A lysine, its long side chain tipped with positive charge, stands on a helical stretch of human RNA ligase 1 (RLIG1), near an aspartate, a tryptophan and several loops. RLIG1 is our target, and the binder is a nanobody. Every structure and outcome here is a computed prediction, and none comes from an assay.

Target sequence: MKRLGSVQRKMPCVFVTEVKEEPSSKREHQPFKVLATETVSHKALDADIYSAIPTEKVDGTCCYVTTYKDQPYLWARLDRKPNKQAEKRFKNFLHSKENPKEFFWNVEEDFKPAPECWIPAKETEQINGNPVPDENGHIPGWVPVEKNNKQYCWHSSVVNYEFEIALVLKHHPDDSGLLEISAVPLSDLLEQTLELIGTNINGNPYGLGSKKHPLHLLIPHGAFQIRNLPSLKHNDLVSWFEDCKEGKIEGIVWHCSDGCLIKVHRHHLGLCWPIPDTYMNSRPVIINMNLNKCDSAFDIKCLFNHFLKIDNQKFVRLKDIIFDV

Starting nanobody: EVQLVESGGGLVQPGGSLRLSCAASGFTFDDYTMGWFRQAPGQEREFVALISWSGGDTDYSRSARGRFTISRDNAKNTVYLQMNSLKPEDTGVYFCAAKLYSDWYTPSKYDYWGQGTQVTVSS

In silico complex, binder last:
Amino acid sequence: MKRLGSVQRKMPCVFVTEVKEEPSSKREHQPFKVLATETVSHKALDADIYSAIPTEKVDGTCCYVTTYKDQPYLWARLDRKPNKQAEKRFKNFLHSKENPKEFFWNVEEDFKPAPECWIPAKETEQINGNPVPDENGHIPGWVPVEKNNKQYCWHSSVVNYEFEIALVLKHHPDDSGLLEISAVPLSDLLEQTLELIGTNINGNPYGLGSKKHPLHLLIPHGAFQIRNLPSLKHNDLVSWFEDCKEGKIEGIVWHCSDGCLIKVHRHHLGLCWPIPDTYMNSRPVIINMNLNKCDSAFDIKCLFNHFLKIDNQKFVRLKDIIFDV
Amino acid sequence: EVQLVESGGGLVQPGGSLRLSCAASGFTFDDYTMGWFRQAPGQEREFVALISWSGGDTDYSRSARGRFTISRDNAKNTVYLQMNSLKPEDTGVYFCAAKLYSDWYTPSKYDYWGQGTQVTVSS
Repeated sequence: MKRLGSVQRKMPCVFVTEVKEEPSSKREHQPFKVLATETVSHKALDADIYSAIPTEKVDGTCCYVTTYKDQPYLWARLDRKPNKQAEKRFKNFLHSKENPKEFFWNVEEDFKPAPECWIPAKETEQINGNPVPDENGHIPGWVPVEKNNKQYCWHSSVVNYEFEIALVLKHHPDDSGLLEISAVPLSDLLEQTLELIGTNINGNPYGLGSKKHPLHLLIPHGAFQIRNLPSLKHNDLVSWFEDCKEGKIEGIVWHCSDGCLIKVHRHHLGLCWPIPDTYMNSRPVIINMNLNKCDSAFDIKCLFNHFLKIDNQKFVRLKDIIFDV
Repeated sequence: EVQLVESGGGLVQPGGSLRLSCAASGFTFDDYTMGWFRQAPGQEREFVALISWSGGDTDYSRSARGRFTISRDNAKNTVYLQMNSLKPEDTGVYFCAAKLYSDWYTPSKYDYWGQGTQVTVSS
């Protein structure tokens, strides 16, 4: 029963949600919030949420490892969105509260052509050779992270295709209270989704690296399982997020037995994120690159070289990592 | 039967030190987060320090940080609180508490409690 799902699609909330207009204290951008009610959603109940594996929802950007040009490759998330005319048609259709699956999409007219080498999310339904948009009218998918693509330079920083390795953060295998950063074979990550975090990702909520010396890491989805989560009640989860050390996280992702993924975010519960004292930064971390077998010179500025110079060092917190440059 | 027994309390002058001990029995000590809480007369119990079930990481209240040190000896099923630079506002009954697999700051979330030991810091 311990099966971890792949983040191929958008994850529904564990609770029924409502849109509420509320003054923003941050950005003048969105005059509304999506807030969880106390009611567990039908999607969560249908997925048997009470038997699911709860895991930390890590605040980063989604990645995927799968084959490209006959070798394991890192892929970046790229969801295709409808053009403005198609989006208006879809919203008008939904205004009558009709089933989104009954909406007629003409993908060739409603969407720009897929970018070169783009692939749809795994197991996406196809009709007449076209991927079927999801309930939000989006087509989730992936693009390969190629070495010279400057749009994905931070994704590129955590992989090396010549040695087929990636920079990964996980629990240390012998000590659940210790984090470990290591170089992991890309082949060991095949068909898994991961979260990219770091200096240049989503405002750097974990405080990693610096502008001068950026630090990025991959975290396999589900790597940080939650062992003693309170009952699935709104008030119990709020108390857990506020008053439990392990609750100092962005949110929770439940991995259901059928492969369905269900989430809750602090913002759904009216709580703030980011926060200064995250659970990610409450545990020590050891650097264990294990690259002697590679026996290679890396570019002096690349992230793998920076970690090699501090190999076998232990830091009190992830954000305390400083490179010896 | 689960028992937590605190000891080491007493009367001390401001600036002095005390070392509290809590001997535990009746459960698998290594699986529990151990916490120290205190209660002044007429006040609710408040968080002082915890030492995690996982790896022994610690956390402290703002008033305790830098002055108090929590530690545990799993071989002896005992948790300690070294209190240095004591102040009159540290006066109260100090309670040991245990929680399975979770690091809570909230007293009501803890599974087991000791009877408490009195700490008095006289001005």

Numbering runs sequentially along each chain, without an antibody scheme. Mutations are always in the binder, and each mutant is compared with the parent sequence, the best design up to that point.

Should the binder carry R62D/Y101H, its predicted affinity rises. Framework position 62 reverses its charge, and position 101 in the CDR3 loop takes a smaller ring. Neither design has a reliable placement on the target, so contacts cannot explain the gain. This mutant becomes the parent sequence.

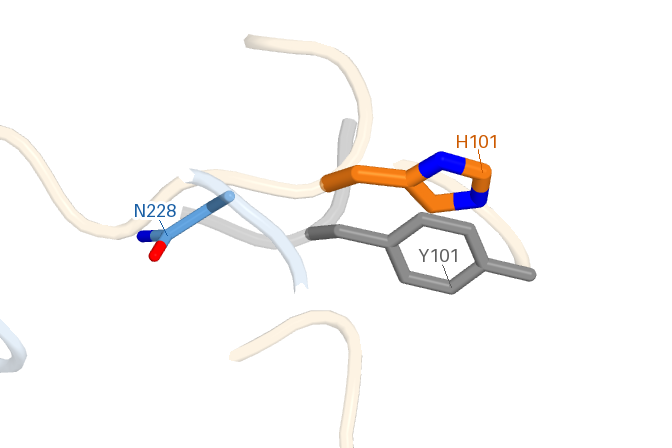
Y101H is shown with target N228, with the old side chain in gray, the new one in orange and the target in blue. Each close-up shows one of several predicted models, with close polar atoms joined by dashes; the text counts only contacts that most of the models share.

Here S54N/G55S lowers predicted binding. In CDR2, a serine grows into an amide and a flexible glycine gains a side chain. The binding geometry remains uncertain, and neither change is kept.

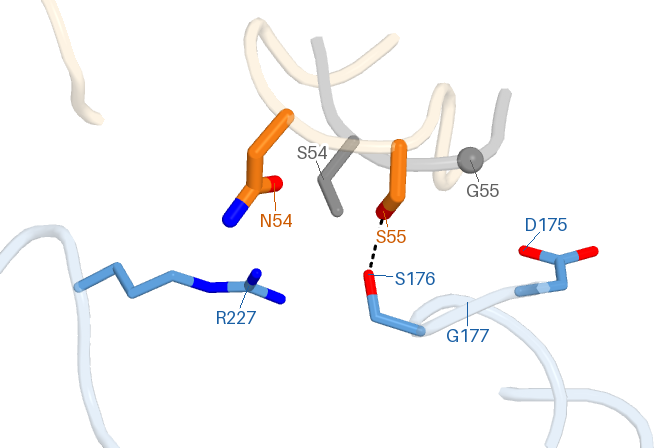
S54N/G55S is shown with target D175, S176, G177 and R227.

With S52N/G55S, the binder is expected to bind less readily. The new amide sits earlier in CDR2, again without a dependable pose. Both losing mutants share G55S, but neither tests it alone. The parent sequence stands.

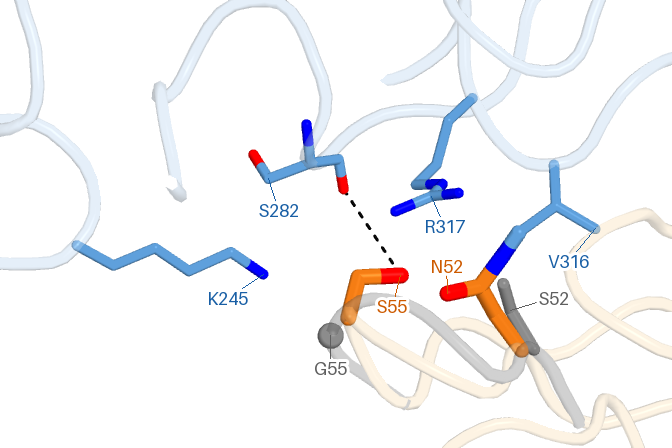
S52N/G55S appears with target K245, S282, V316 and R317, the old binder overlaid on the new pose.

Modelled binding by the D30R/H101Y/D103E mutant trails that of the parent sequence. It reverses a charge in CDR1, restores the CDR3 tyrosine and lengthens a CDR3 acid. No trustworthy contacts point to a cause, and all three are dropped.

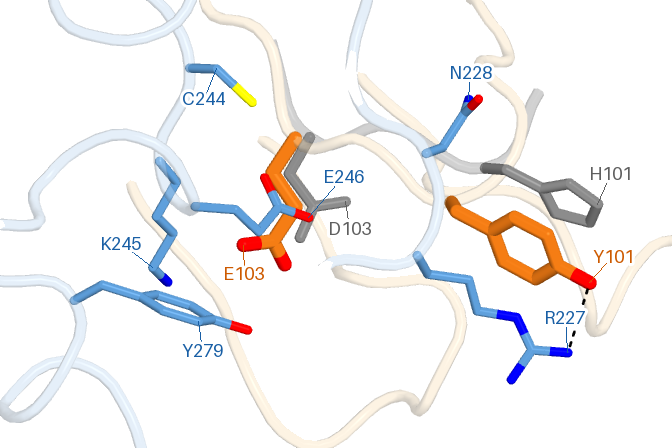
H101Y/D103E is shown with target residues including R227, N228, K245 and E246.

Carrying S54D/G55S/D103Q, the computed complex appears less stable than that of the parent sequence. CDR2 gains a negative charge while CDR3 loses one. With the interface still unresolved, the loss goes unexplained, and the mutant is set aside.

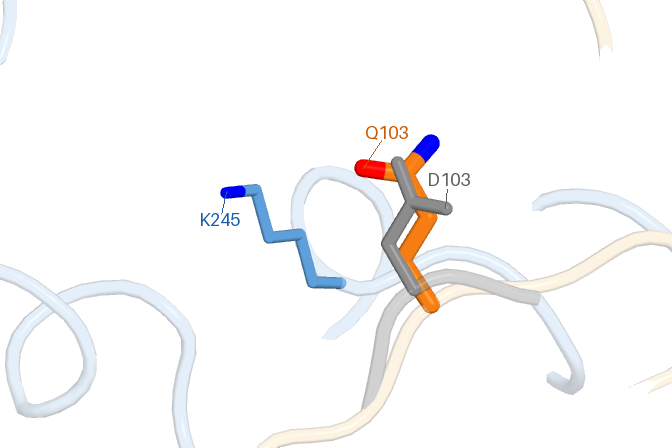
D103Q appears with target K245, the old binder overlaid on the new pose.

Should the binder carry S52N/S54D/D57N/D103E, its predicted affinity rises. This becomes the parent sequence, and there is now a credible pose to read. In CDR3, E103 lies against target K245, forming both a salt bridge and a hydrogen bond between backbones. Glutamate reaches one carbon farther than aspartate, which may help it meet the lysine.

In CDR2, D54 forms a salt bridge with target R227 and a hydrogen bond to target S176, though it sits near the like charge of target D175. Binder N57 hydrogen-bonds to the backbone of target G177, while binder N52 makes no lasting contact. No single mutation can claim the gain, and D103E has already appeared in a losing combination.

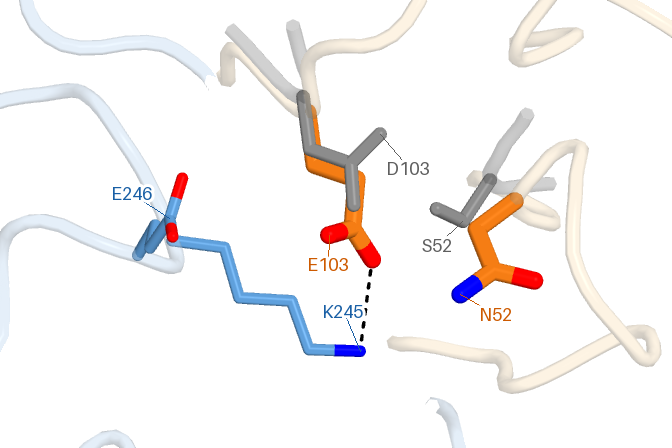
S52N/D103E is shown with target K245 and E246.

Here D30S/S102M lowers predicted binding, and the pose becomes uncertain. In the parent sequence, D30 has no steady partner, whereas S102 in CDR3 rests against target N228. Methionine may fit poorly beside that polar residue. The pair is discarded.

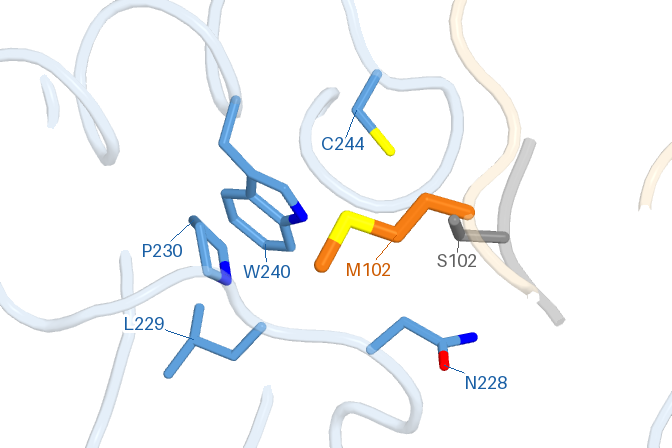
S102M is shown with target N228, L229, P230, W240 and C244.

With N52S/G55S/N57E, the binder is expected to bind far less readily, and the parent sequence stays. Of these CDR2 residues, only N57 had a steady contact, with the backbone of target G177. An amide can donate a hydrogen bond and a charged carboxylate cannot, which may be why no clear pose survives.

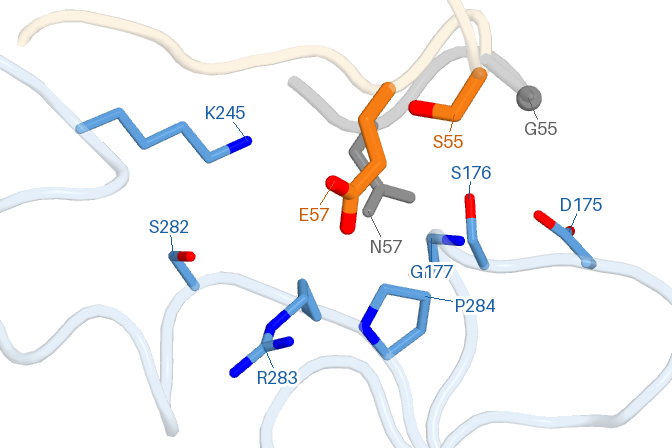
G55S/N57E is shown with target residues including D175, G177, K245 and R283.

Modelled binding by the N52S/D54S/N57D mutant falls far behind that of the parent sequence. CDR2 reverts to its starting form, giving up the side chains that engaged target S176, G177 and R227. Binder E103 remains, so it seems unable to secure the pose alone. The reversion is rejected.

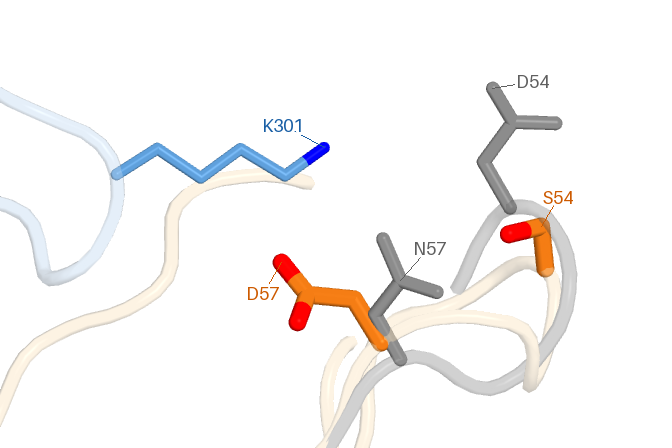
D54S/N57D appears with target K301, the old binder overlaid on the new pose.

Carrying S102M alone, the computed complex appears far less stable, so serine stays. This isolates the mutation: a long, nonpolar side chain presumably does not suit the spot where serine met target N228. The earlier loss alongside D30S was milder, but neither mutant is placed well enough to show why.

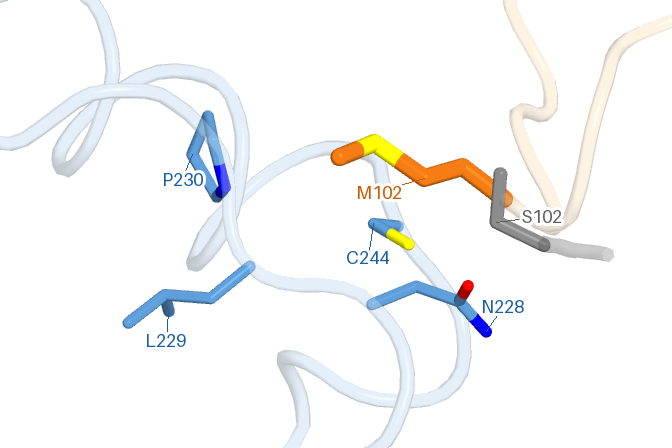
S102M is shown with target N228, L229, P230 and C244.

Should the binder carry D30R/G55S/N57D, its predicted affinity falls sharply. Binder positions 30 and 55 had no steady contacts to lose, so suspicion again rests on trading the amide that bonds to target G177 for an acid. The pose is unreliable, and nothing carries forward.

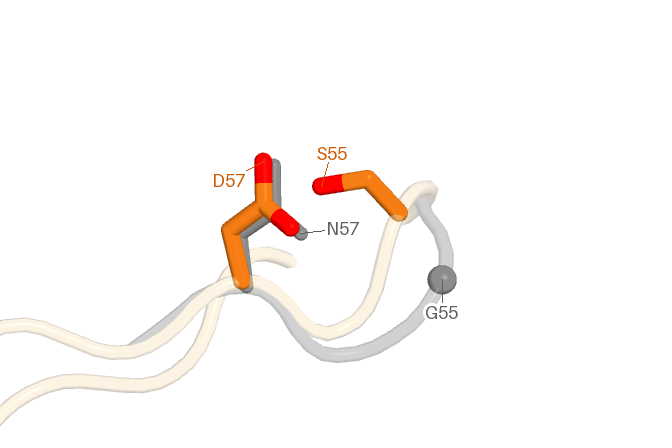
G55S/N57D appears with the old binder overlaid on the new pose and no target residue near enough to draw.

Here D30S/G55S raises predicted binding greatly, giving a new parent sequence. S30 removes a negative charge from CDR1 but finds no steady partner, and S55 only grazes target G177. Such small contacts hardly explain so large a gain, although replacing glycine may stiffen CDR2 in a useful shape. Notice that both mutations had previously appeared only in losing mutants: a combination's result is no verdict on each member.

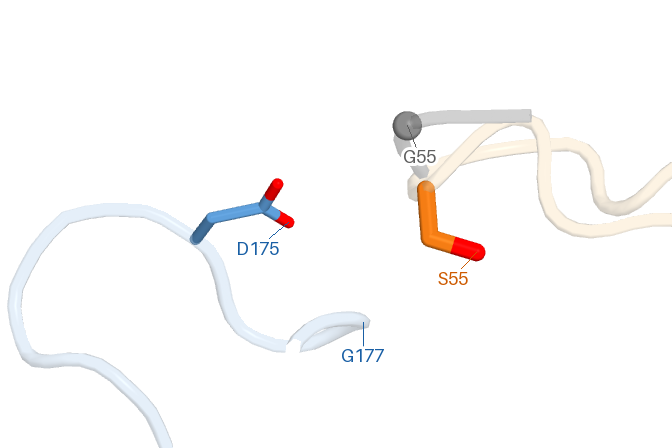
G55S is shown with target D175 and G177.

With D31R/N57D/S102Q, the binder is expected to bind far less readily, and it loses its defined pose. In the current parent sequence, neither D31 in CDR1 nor S102 holds a steady contact, while N57 both bonds to and leans on target G177. Losing that asparagine is a plausible cause, though added bulk at 102 could also matter. None is kept.

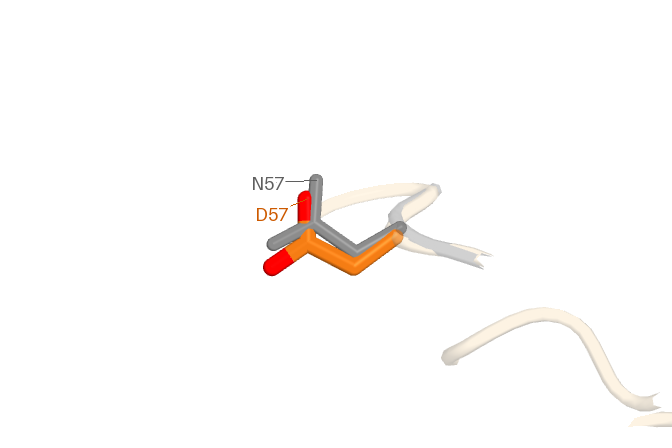
N57D appears with the old binder overlaid on the new pose and no target residue within drawing range.

Modelled binding by the S30D/N57E/S102A mutant lags far behind that of the parent sequence, which is retained. Alanine is small, so crowding at 102 is unlikely. The placement is doubtful, but an acid at 57 may be unwelcome beside a target loop that already carries D175.

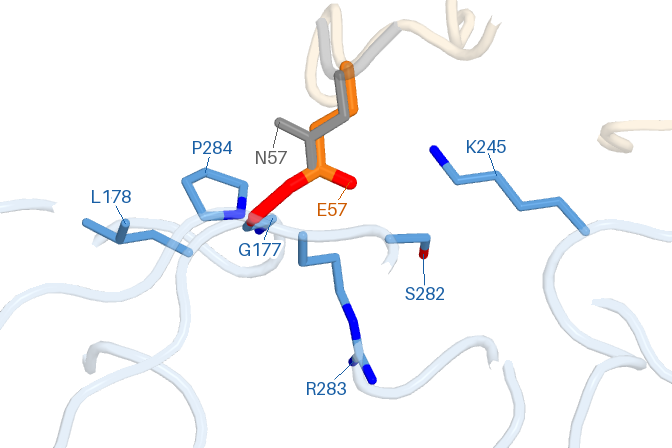
N57E is shown with target residues including G177, L178, K245 and R283.

Carrying S30D/N57D/D62Y, the computed complex appears far less stable and has no settled geometry. Neither S30 nor framework D62 held the target steadily, so the only direct contact at stake is again that of binder N57 with target G177. The mutant is dropped.

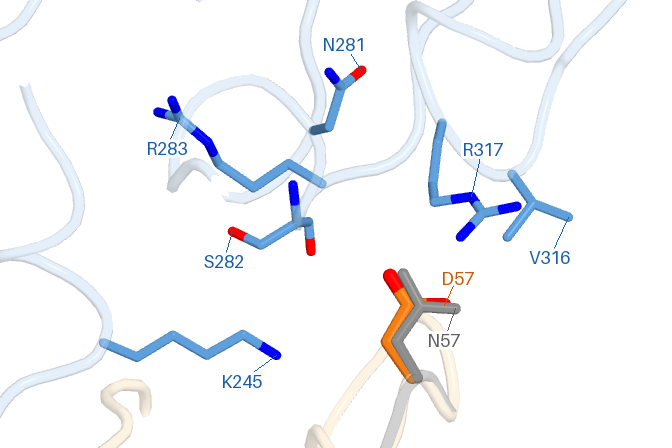
N57D appears with target residues including K245, S282, R283 and R317, the old binder overlaid on the new pose.

Should the binder carry just S30D/N57D, its predicted affinity again falls steeply, so the framework change is not needed for a large loss. Two neutral side chains become acids and the pose is unresolved. The bond to target G177 makes position 57 the likelier cause, but position 30 is not cleared. The parent sequence stands.

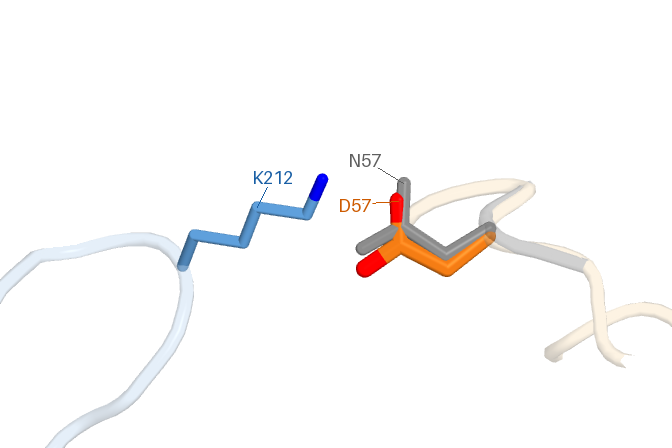
N57D appears with target K212, the old binder overlaid on the new pose.

Here W53Y/D54L raises predicted binding slightly, and both mutations are kept. In CDR2, W53 lay against target R227, which the smaller Y53 only brushes. L54 gives up the salt bridge to target R227 and the hydrogen bond to S176, touching both only lightly. Binder H101 also loses a backbone hydrogen bond to target N228. Relief of repulsion from target D175 may offset these losses, but the contacts alone do not explain a gain.

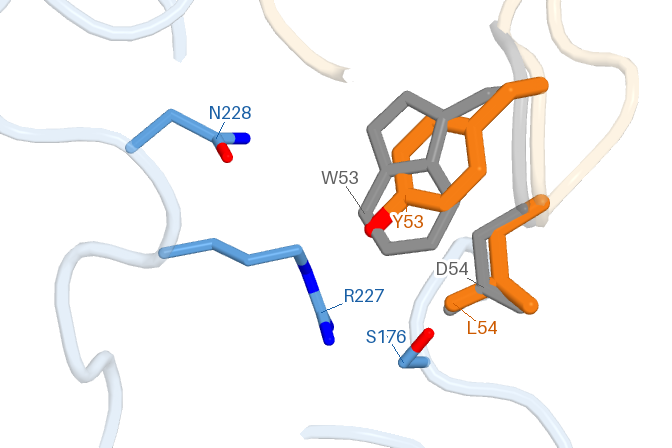
W53Y/D54L is shown with target S176, R227 and N228.

This mutant is the best design overall, with a confidently modelled interface and predicted binding far better than at the start. It carries D30S/S52N/W53Y/S54L/G55S/D57N/R62D/Y101H/D103E.

Final sequence: EVQLVESGGGLVQPGGSLRLSCAASGFTFSDYTMGWFRQAPGQEREFVALINYLSGNTDYSDSARGRFTISRDNAKNTVYLQMNSLKPEDTGVYFCAAKLHSEWYTPSKYDYWGQGTQVTVSS

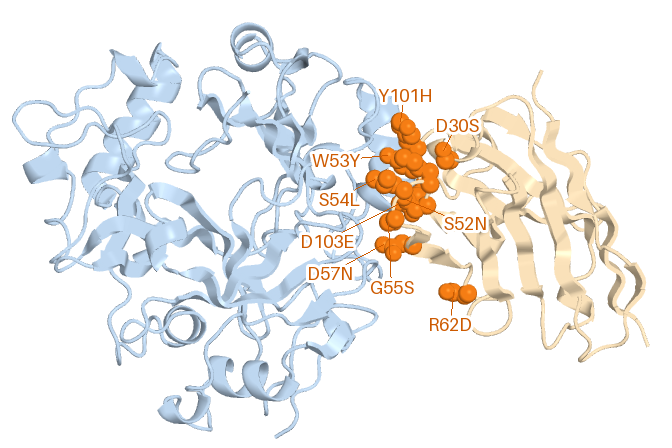
The whole final complex shows the target in pale blue and the binder in pale orange, with side chains that differ from the start as orange spheres.

The predictions favor a binder whose CDR3 holds the target's helical stretch from S239 to K245. Binder E103 supplies a long acid for target K245, and binder W104 lays a broad aromatic ring against target S239, W240, D243 and C244. Binder Y105 rests on target D243, C244, K245 and K248 and bonds backbone to backbone with D243, to which the small, polar binder T106 also hydrogen-bonds. Positions 104 to 106 were never varied, so their case rests on the modelled structure.

In CDR2, the predictions favor a neutral amide at 57 for the backbone of target G177, and serine at 55 together with serine at 30 in CDR1. A salt bridge from position 54 to target R227 appears dispensable. They argue against methionine at 102 and against either acid at 57, with the caution that position 57 was only ever changed alongside others.